# Design review: a minibinder against VhtD-2

The target is the Archaeoglobus protein annotated as F420-nonreducing hydrogenase (VhtD-2), or possibly one domain of it.

Target sequence: MSRILVVGVGNPLMGDDGLGIRVVEELKRRRLPKNVTVMDGGTGSFDLVNYFFFYDVVVIVDAVNFGGKPGRVYRLPVERVLKRKIASIHDLDIFYAISAMSAIQAMPRVILIGAEVKNLAEFSEMSSEAEEAVKKVVKRIVKLVTPSSGRRARIRRTRVQRLKPAPT

The binder is a helical miniprotein of 78 residues.

Starting sequence: DENEEALRRIIEMLKELLSSPDATSDDYEAKASLLRELYERAMREKDPEKRKKQAKLLRKAAILLAKFLKQLHERENQ

Here is the predicted structure of the unmutated complex.
């Protein structure tokens, strides 16, 4: 059975940059399959990459600034994000960690689900567009990780050459 | 044991690069290439205890490599 990590990152004190954290909060209120772990990743430290070794698929949820319409939801393999300078509003340490692991070819499959920001003002509330995007992203993640009888699996497992398990 | 020693050496090299104002993206690529080789050797390790030690060192080295990449990008934006 594939092990799936869903990790939200961002800063809830910075308007729409809290989107990833809000998605995690909503997902924790739901019943998800036993092979799915949901994690509040904070602002995305380097150390989060240590958890990736225990999973076959990692879904990163983050606010993005790709120049699209506010509230637009993207699903991208992380490799596409790493080629761009903008993965989120603040360069997150976790994306540097993912780049390094990619360079040494030691990664699970990593997918970004992102939503376009409108408002990043300090201590501001999330925009209505971002609030709607939270709902869309939650729905997409639930669909993505829930087995569907009569449907093909939406996540294809990437073979990962790993030295598992033992971070301790 | 040879792979563990090589991993400890690259960890020390990465620490030195993080302290060096002259370090470049070529240094990053060289260390990434070496770590990839050591990772491939670790994947072939059959002894569970050696593999566990190598995995721990590889994770530490990967984090240091990531910090080095971040530092290089910060210098580009000055």
């Amino acid at each position: 059975m594939s092990r799936i990590l869903v990790v939200g990152v961002g800063n809830p004190l910075m308007g729409d940059d809290g989107l990833g954290i809000r998605v995690v909060e909503e997902l924790k209120r739901r019943r998800l399959p036993k092979n799915v772990t949901v994690m509040d990743g904070g602002t995305g430290s380097f150390d989060l990459v240590n958890y990736f070794f225990f999973y076959d698929v990692v879904v990163i949820v983050d606010a993005v600034n790709f120049g699209g319409k506010p509230g637009r939801v993207y699903r991208l393999p992380v490799e596409r994000v790493l080629k761009r300078k903008i993965a989120s509003i603040h360069d997150l340490d976790i994306f540097y960690a993912i780049s390094a692991m990619s360079a040494i070819q030691a990664m699970p499959r990593v997918i970004l689900i992102g939503a376009e920001v409108k408002n990043l003002a300090e201590f501001s509330e999330m925009s209505s567009e971002a609030e709607e995007a939270v709902k869309k992203v939650v729905k997409r993640i639930v669909k993505l990780v829930t087995p569907s009888s009569g449907r093909r699996a939406r996540i294809r497992r990437t073979r990962v050459q790993r030295l598992k398990p033992a971070p301790t | 044991d040879e792979n563990e020693e090589a991993l400890r050496r690259i960890i020390e090299m990465l620490k030195e690069l993080l302290s060096s104002p002259d370090a470049t993206s070529d240094d990053y690529e060289a260390k990434a290439s070496l770590l990839r080789e050591l990772y491939e050797r670790a994947m072939r390790e059959k002894d569970p205890e050696k593999r566990k030690k190598q995995a721990k060192l590889l994770r530490k080295a990967a984090i240091l490599l990531a910090k080095f990449l971040k530092q290089l990008h910060e210098r580009e934006n000055q």

The site is largely helical. The target's F46, V49 and F53 form one hydrophobic stretch, and Y96, A97, A100, M101, A103 and I104 form another, with the acidic D93 at one end and a loop carrying Q105 and A106 at the other. The starting binder lays helix 2 against the target's I104, that loop and L163, while helix 3 runs from the target's F53 to F46 and Y96.

All structures and binding outcomes here come from computational prediction, not measurement. Each variant changes the incumbent, the best design so far, and is compared with it.

## K67->A

Predicted binding worsens with K67->A. The binder's K67, on helix 3, rests against the target's F46, whereas alanine only grazes the ring. The binder's K70 also loses its contact with F46. Lysine's long hydrocarbon stem probably provides cover that a methyl group cannot.

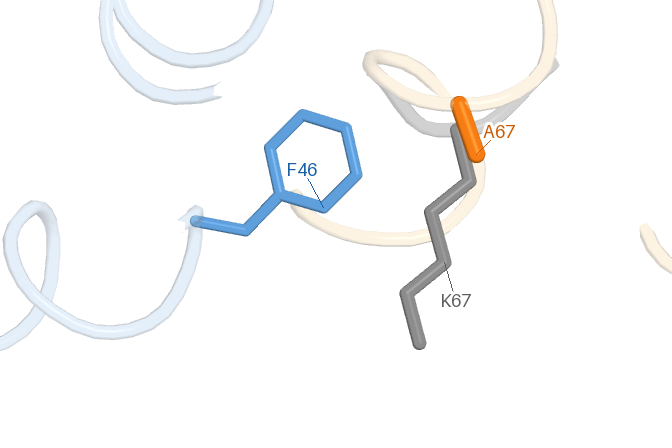
K67->A beside the target's F46, with the old side chain gray, the new one orange and target residues blue. Here and below, any dashes link polar atoms that lie close in one sampled model; the text counts only contacts that most of the models share.

## A32->V and R51->K

When A32->V and R51->K are introduced, modelled binding improves. On helix 2, alanine hardly reaches the target's A103 and I104, while valine settles against A103. On helix 3, position 51 gives up its contact with the target's L163, and the binder's A62 gains one with the target's M101. Valine's added nonpolar bulk is a plausible cause, though the changes are not separated. Both enter the incumbent.

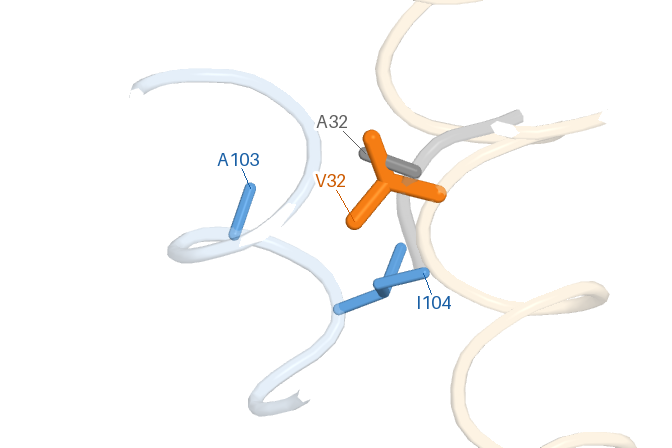
A32->V with the target's A103 and I104.

## V32->A and R36->K

The V32->A, R36->K variant's predicted affinity falls below the incumbent's. Alanine loosens the contact with the target's A103. Lysine at helix 2 position 36 still lies against the target's I104 and Q105, but lacks arginine's hydrogen bond to the A103 backbone. The binder's A62 also leaves the target's M101. Any of these losses could contribute.

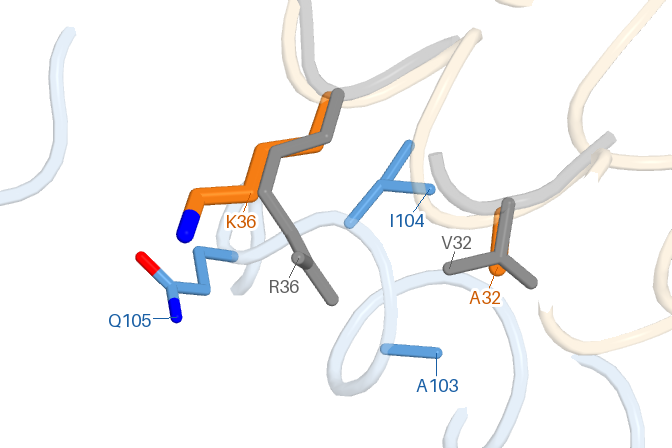
R36->K and V32->A with the target's A103, I104 and Q105.

## R36->W and A66->W

According to the prediction, the R36->W, A66->W variant binds far worse than the incumbent. It has no reliable pose, so its contacts are unknown. It removes the arginine bonded to the target's A103 and puts a large ring on helix 3 where alanine fits against the target's F46, Y96 and A97. Crowding is a reasonable guess.

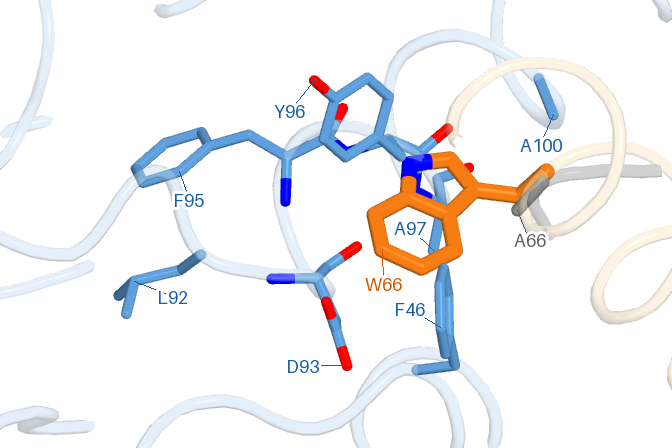
A66->W, with the variant laid onto the earlier design's pose, near the target's F46, D93, Y96, A97 and A100.

## A62->M and A66->W

The modelled interface with A62->M and A66->W is weaker than the incumbent's. Both helix 3 residues reach further: methionine adds the target's A100 and I104 to M101, and tryptophan adds D93 to alanine's partners. But the binder shifts. Its R59 gains a salt bridge to the target's D47, while its R36 comes away from the target's I104 and Q105. Extra bulk here seems to displace contacts elsewhere.

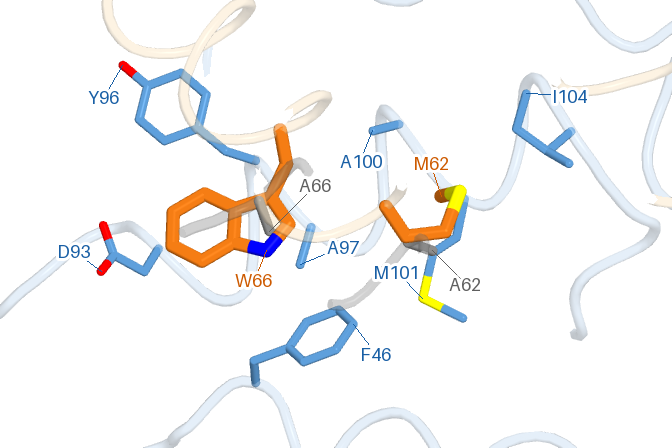
A66->W and A62->M among the target's F46, D93, Y96, A97, A100, M101 and I104.

## Y28->H and E76->R

Computed binding declines with Y28->H and E76->R. The helix 2 tyrosine only brushes the target's S99, A100 and A103, and histidine makes no lasting contact. Position 76, on helix 3, stays clear of the target in both forms. These contacts explain little of the loss.

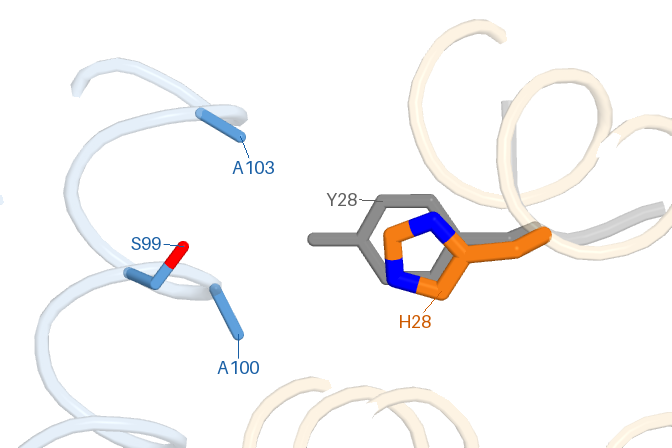
Y28->H near the target's S99, A100 and A103.

## A55->Q and A66->G

With A55->Q and A66->G in place, predicted binding strengthens. Neither residue at helix 3 position 55 holds a contact. Glycine at 66 only skims the target's F46, Y96, A97 and A100. The binder's I63 gains the target's V49, while its A62 loses the target's M101. The helix may seat differently without the methyl group, but neither change can be credited alone. Both are carried forward.

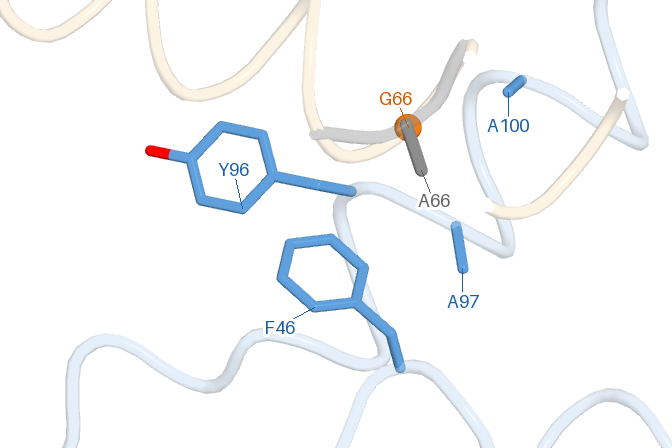
A66->G facing the target's F46, Y96, A97 and A100.

## V32->Y and K70->Y

The V32->Y, K70->Y variant's expected affinity sinks far below the incumbent's, and no dependable pose emerges. In the incumbent, V32 sits against the target's A103 and I104, while K70, on helix 3, lies along the target's F46 and Y96 and forms a salt bridge with D93. Tyrosine cannot supply that charge, and may be too large at either position.

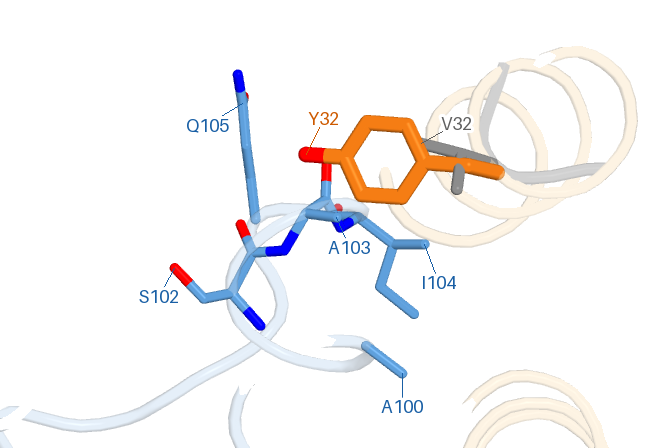
V32->Y, with the variant laid onto the earlier design's pose, near the target's A100, S102, A103, I104 and Q105.

## A62->G

The prediction has the A62->G variant binding better than the incumbent. Alanine and glycine alike make only glancing contact with the target's A100, M101 and I104, and the binder's R36 loses its contact with the target's Q105. The gain belongs to this change, but the contacts do not explain it. Helix 3 may simply benefit from clearance here. G62 joins the incumbent.

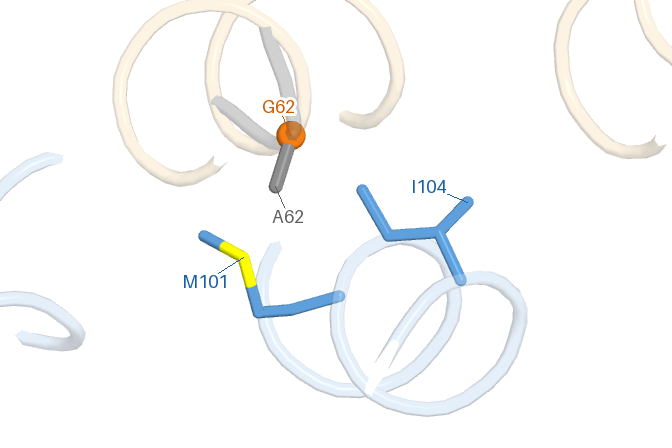
A62->G, with the old binder laid onto the new pose, beside the target's M101 and I104.

## R36->V

The predicted interface with R36->V is far poorer than the incumbent's. Arginine lies against the target's A103 and I104 and donates a hydrogen bond to the A103 backbone, although it sits near the like-charged target residue R162. Valine keeps only I104. New contacts from the binder's Y39 to the target's Q105 backbone, and from its R59 to the target's M101, do not compensate. Arginine's reach and hydrogen bond appear to outweigh any repulsion.

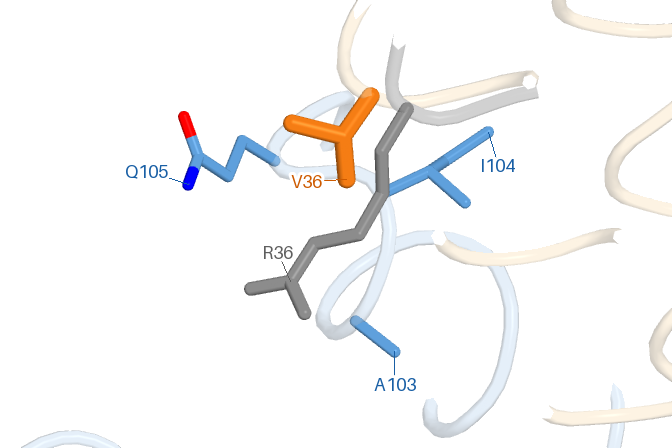
R36->V with the target's A103, I104 and Q105.

## G66->A and Q71->K

Predicted binding holds with G66->A and Q71->K. Alanine restores firmer contact with the target's F46, Y96 and A97, and the binder's I63 trades the target's V49 for F46 and M101. Position 71, on helix 3, makes no stable contact either way. Position 66 therefore seems to accept either small residue. The incumbent keeps G66 and Q71.

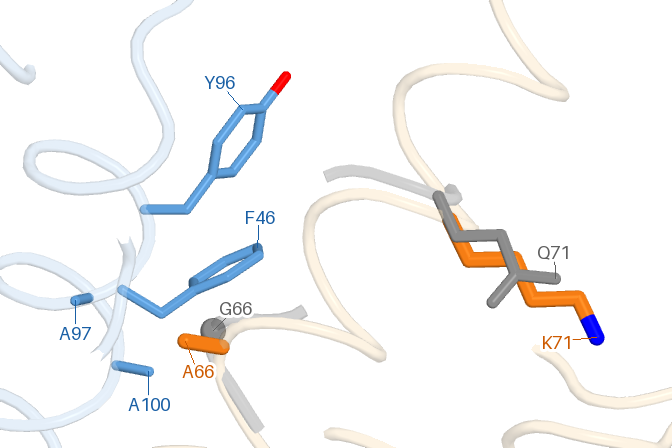
G66->A and Q71->K, shown with the target's F46, Y96, A97 and A100.

## R36->A

When R36->A is introduced, computed binding weakens sharply. Alanine still touches the target's I104 but loses both the packing and the hydrogen bond at A103. The binder's I63 picks up the target's F46 without offsetting this. Since alanine suits helices well, valine's poor helix propensity is unlikely to be the whole story at this position. The shared loss at A103 fits both results better.

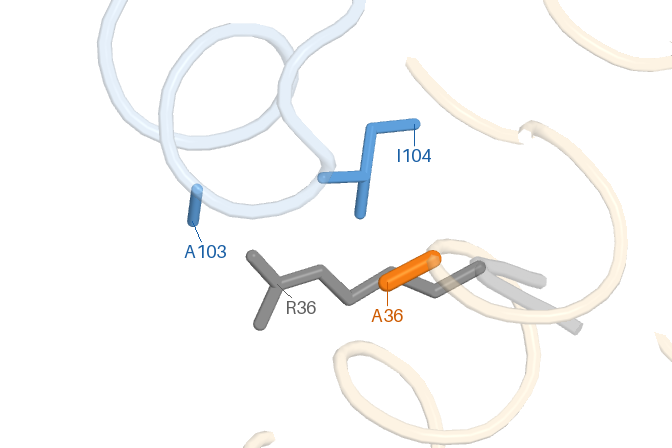
R36->A with the target's A103 and I104.

## E40->R and L69->I

The E40->R, L69->I variant's predicted affinity stays about level with the incumbent's. Position 40, on helix 2, has no persistent contact with either charge. On helix 3, isoleucine rests on the target's Y96 as leucine does, and the binder's V32 adds the target's I104. A similarly sized hydrophobe appears adequate at 69. Neither change is kept.

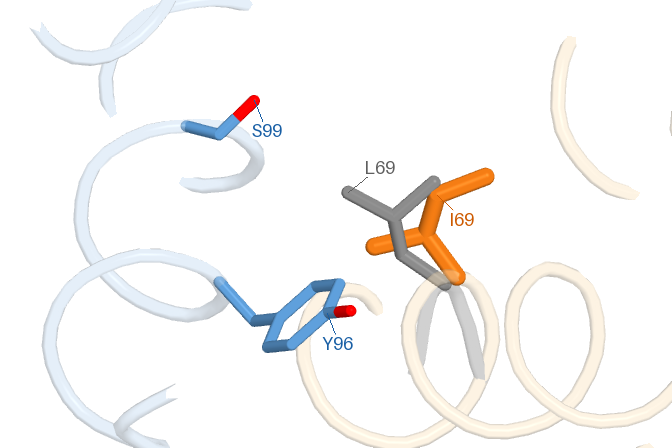
L69->I beside the target's Y96 and S99.

## V32->A and R59->N

By prediction, the V32->A, R59->N variant binds about as well as the incumbent. Alanine again slackens the contact with the target's A103. On helix 3, arginine's packing on the target's F53 gives way to an asparagine hydrogen bond with Q105, which the binder's Q55 now also bonds. The binder's I63 moves from the target's V49 to F46 and M101. The new bonds may offset the lost packing, or V32 may matter only modestly. The incumbent stands.

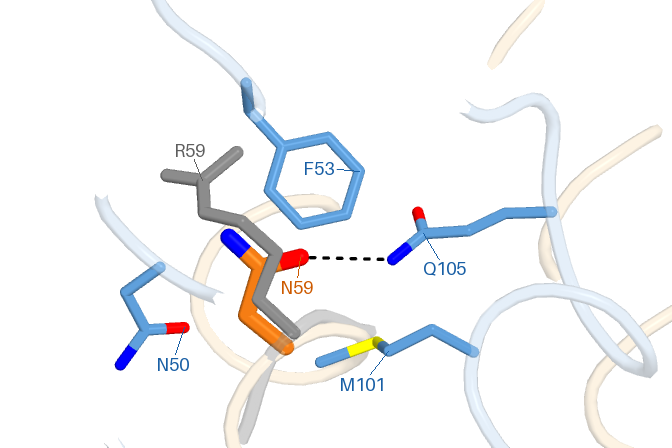
R59->N with the target's N50, F53, M101 and Q105.

## G66->R and K70->A

The modelled interface with G66->R and K70->A is much worse than the incumbent's, with no trustworthy pose. A long, charged side chain replaces the glycine facing the target's F46, Y96, A97 and A100, and the lysine paired with the target's D93 is gone. Either could be responsible, and arginine at 66 apparently does not stand in for that lysine.

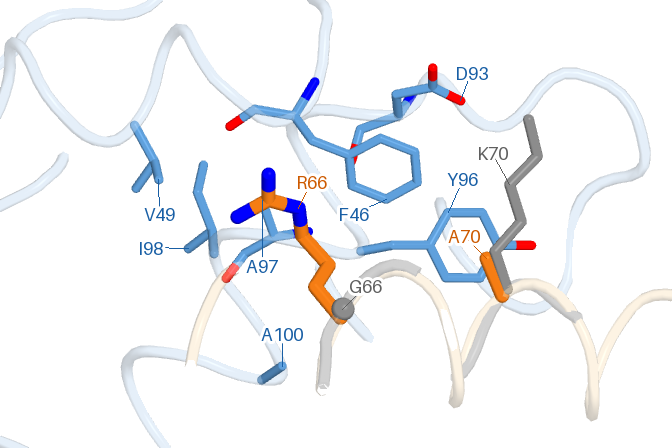
G66->R and K70->A, with the variant laid onto the earlier design's pose, near the target's F46, D93, Y96, A97 and A100.

## L69->T and K70->W

Expected binding drops steeply with L69->T and K70->W, and the binder's placement is uncertain. Threonine offers less nonpolar surface than the leucine on the target's Y96, and tryptophan cannot form a salt bridge with the target's D93. Tyrosine, alanine and tryptophan at 70 all accompany large predicted losses, which points to the lysine, although each comes with a second change.

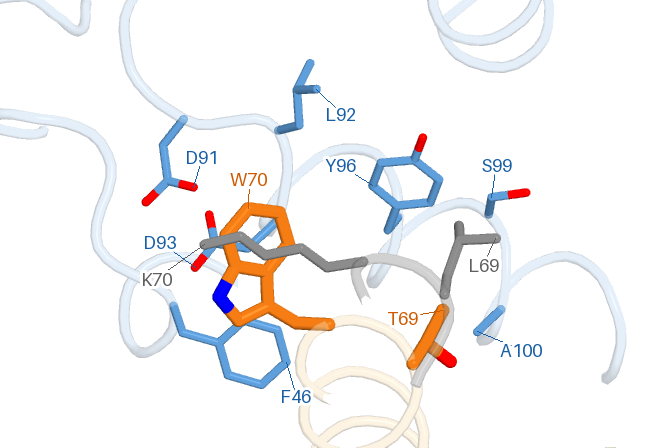
K70->W and L69->T with the target's F46, D93, Y96 and neighboring residues.

## Y39->L and L69->Y

When Y39->L and L69->Y are introduced, predicted binding is greatly weakened. On helix 2, position 39 leaves the target's Q105 for A106 and L163. Tyrosine at 69 keeps the target's Y96 and adds S99, the binder's V32 gains the target's I104, and the whole binder shifts. The new arrangement may fit less well despite its added contacts, but the cost cannot be assigned to either change.

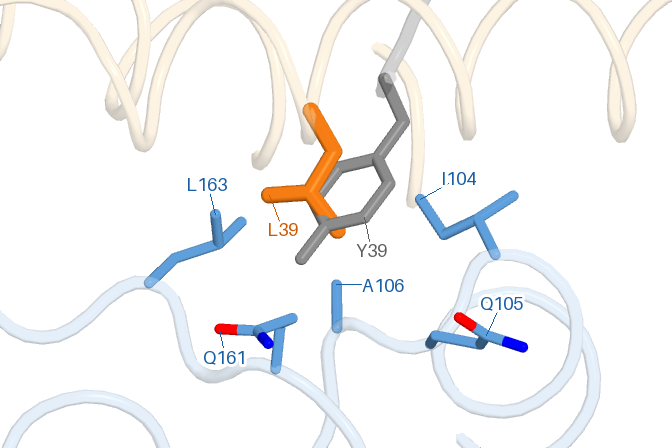
Y39->L with the target's I104, Q105, A106, Q161 and L163.

## The best design

The best design carries A32->V, R51->K, A55->Q, A62->G and A66->G. It is predicted to bind far better than the starting design, with a confidently modelled interface.

Final sequence: DENEEALRRIIEMLKELLSSPDATSDDYEAKVSLLRELYERAMREKDPEKKKKQQKLLRKAGILLGKFLKQLHERENQ

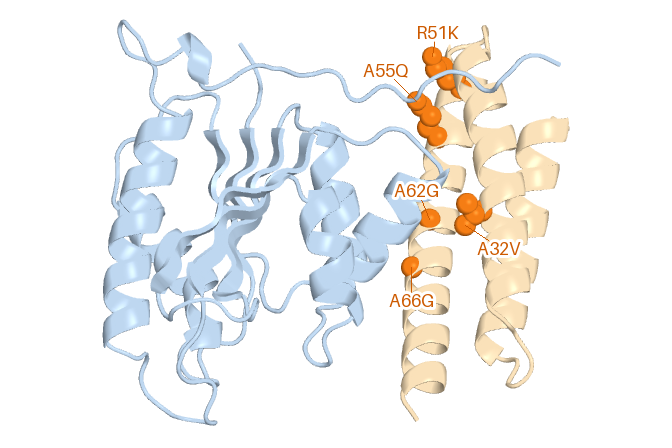
The final complex, with the target pale blue, the binder pale orange and side chains that differ from the start as orange spheres.

## What this target wants

On helix 2, the predictions most clearly favor arginine at 36, reaching the target's A103 backbone and lying against I104. The binder's V32, L35 and Y39 cover the target's A103, I104 and Q105 around it, though alanine at 32 is tolerated alongside R59->N.

On helix 3, they favor small residues facing the target's helix from Y96 to I104: glycine at 62, and glycine or alanine at 66. They also favor K67 on the target's F46, leucine or isoleucine at 69 on Y96, and, on evidence from paired changes only, K70 spanning the target's F46, Y96 and D93. The binder's R59, I63 and L65 meet the target's F53, V49 and A100, and its H73 hydrogen bonds to the target's Y96 and I86 backbone, but none of these four is tested alone.

The predictions argue against shortening the binder's R36 or K67, replacing its K70, or putting bulk at 66. Larger side chains that add contacts but shift the binder come with weaker modelled binding.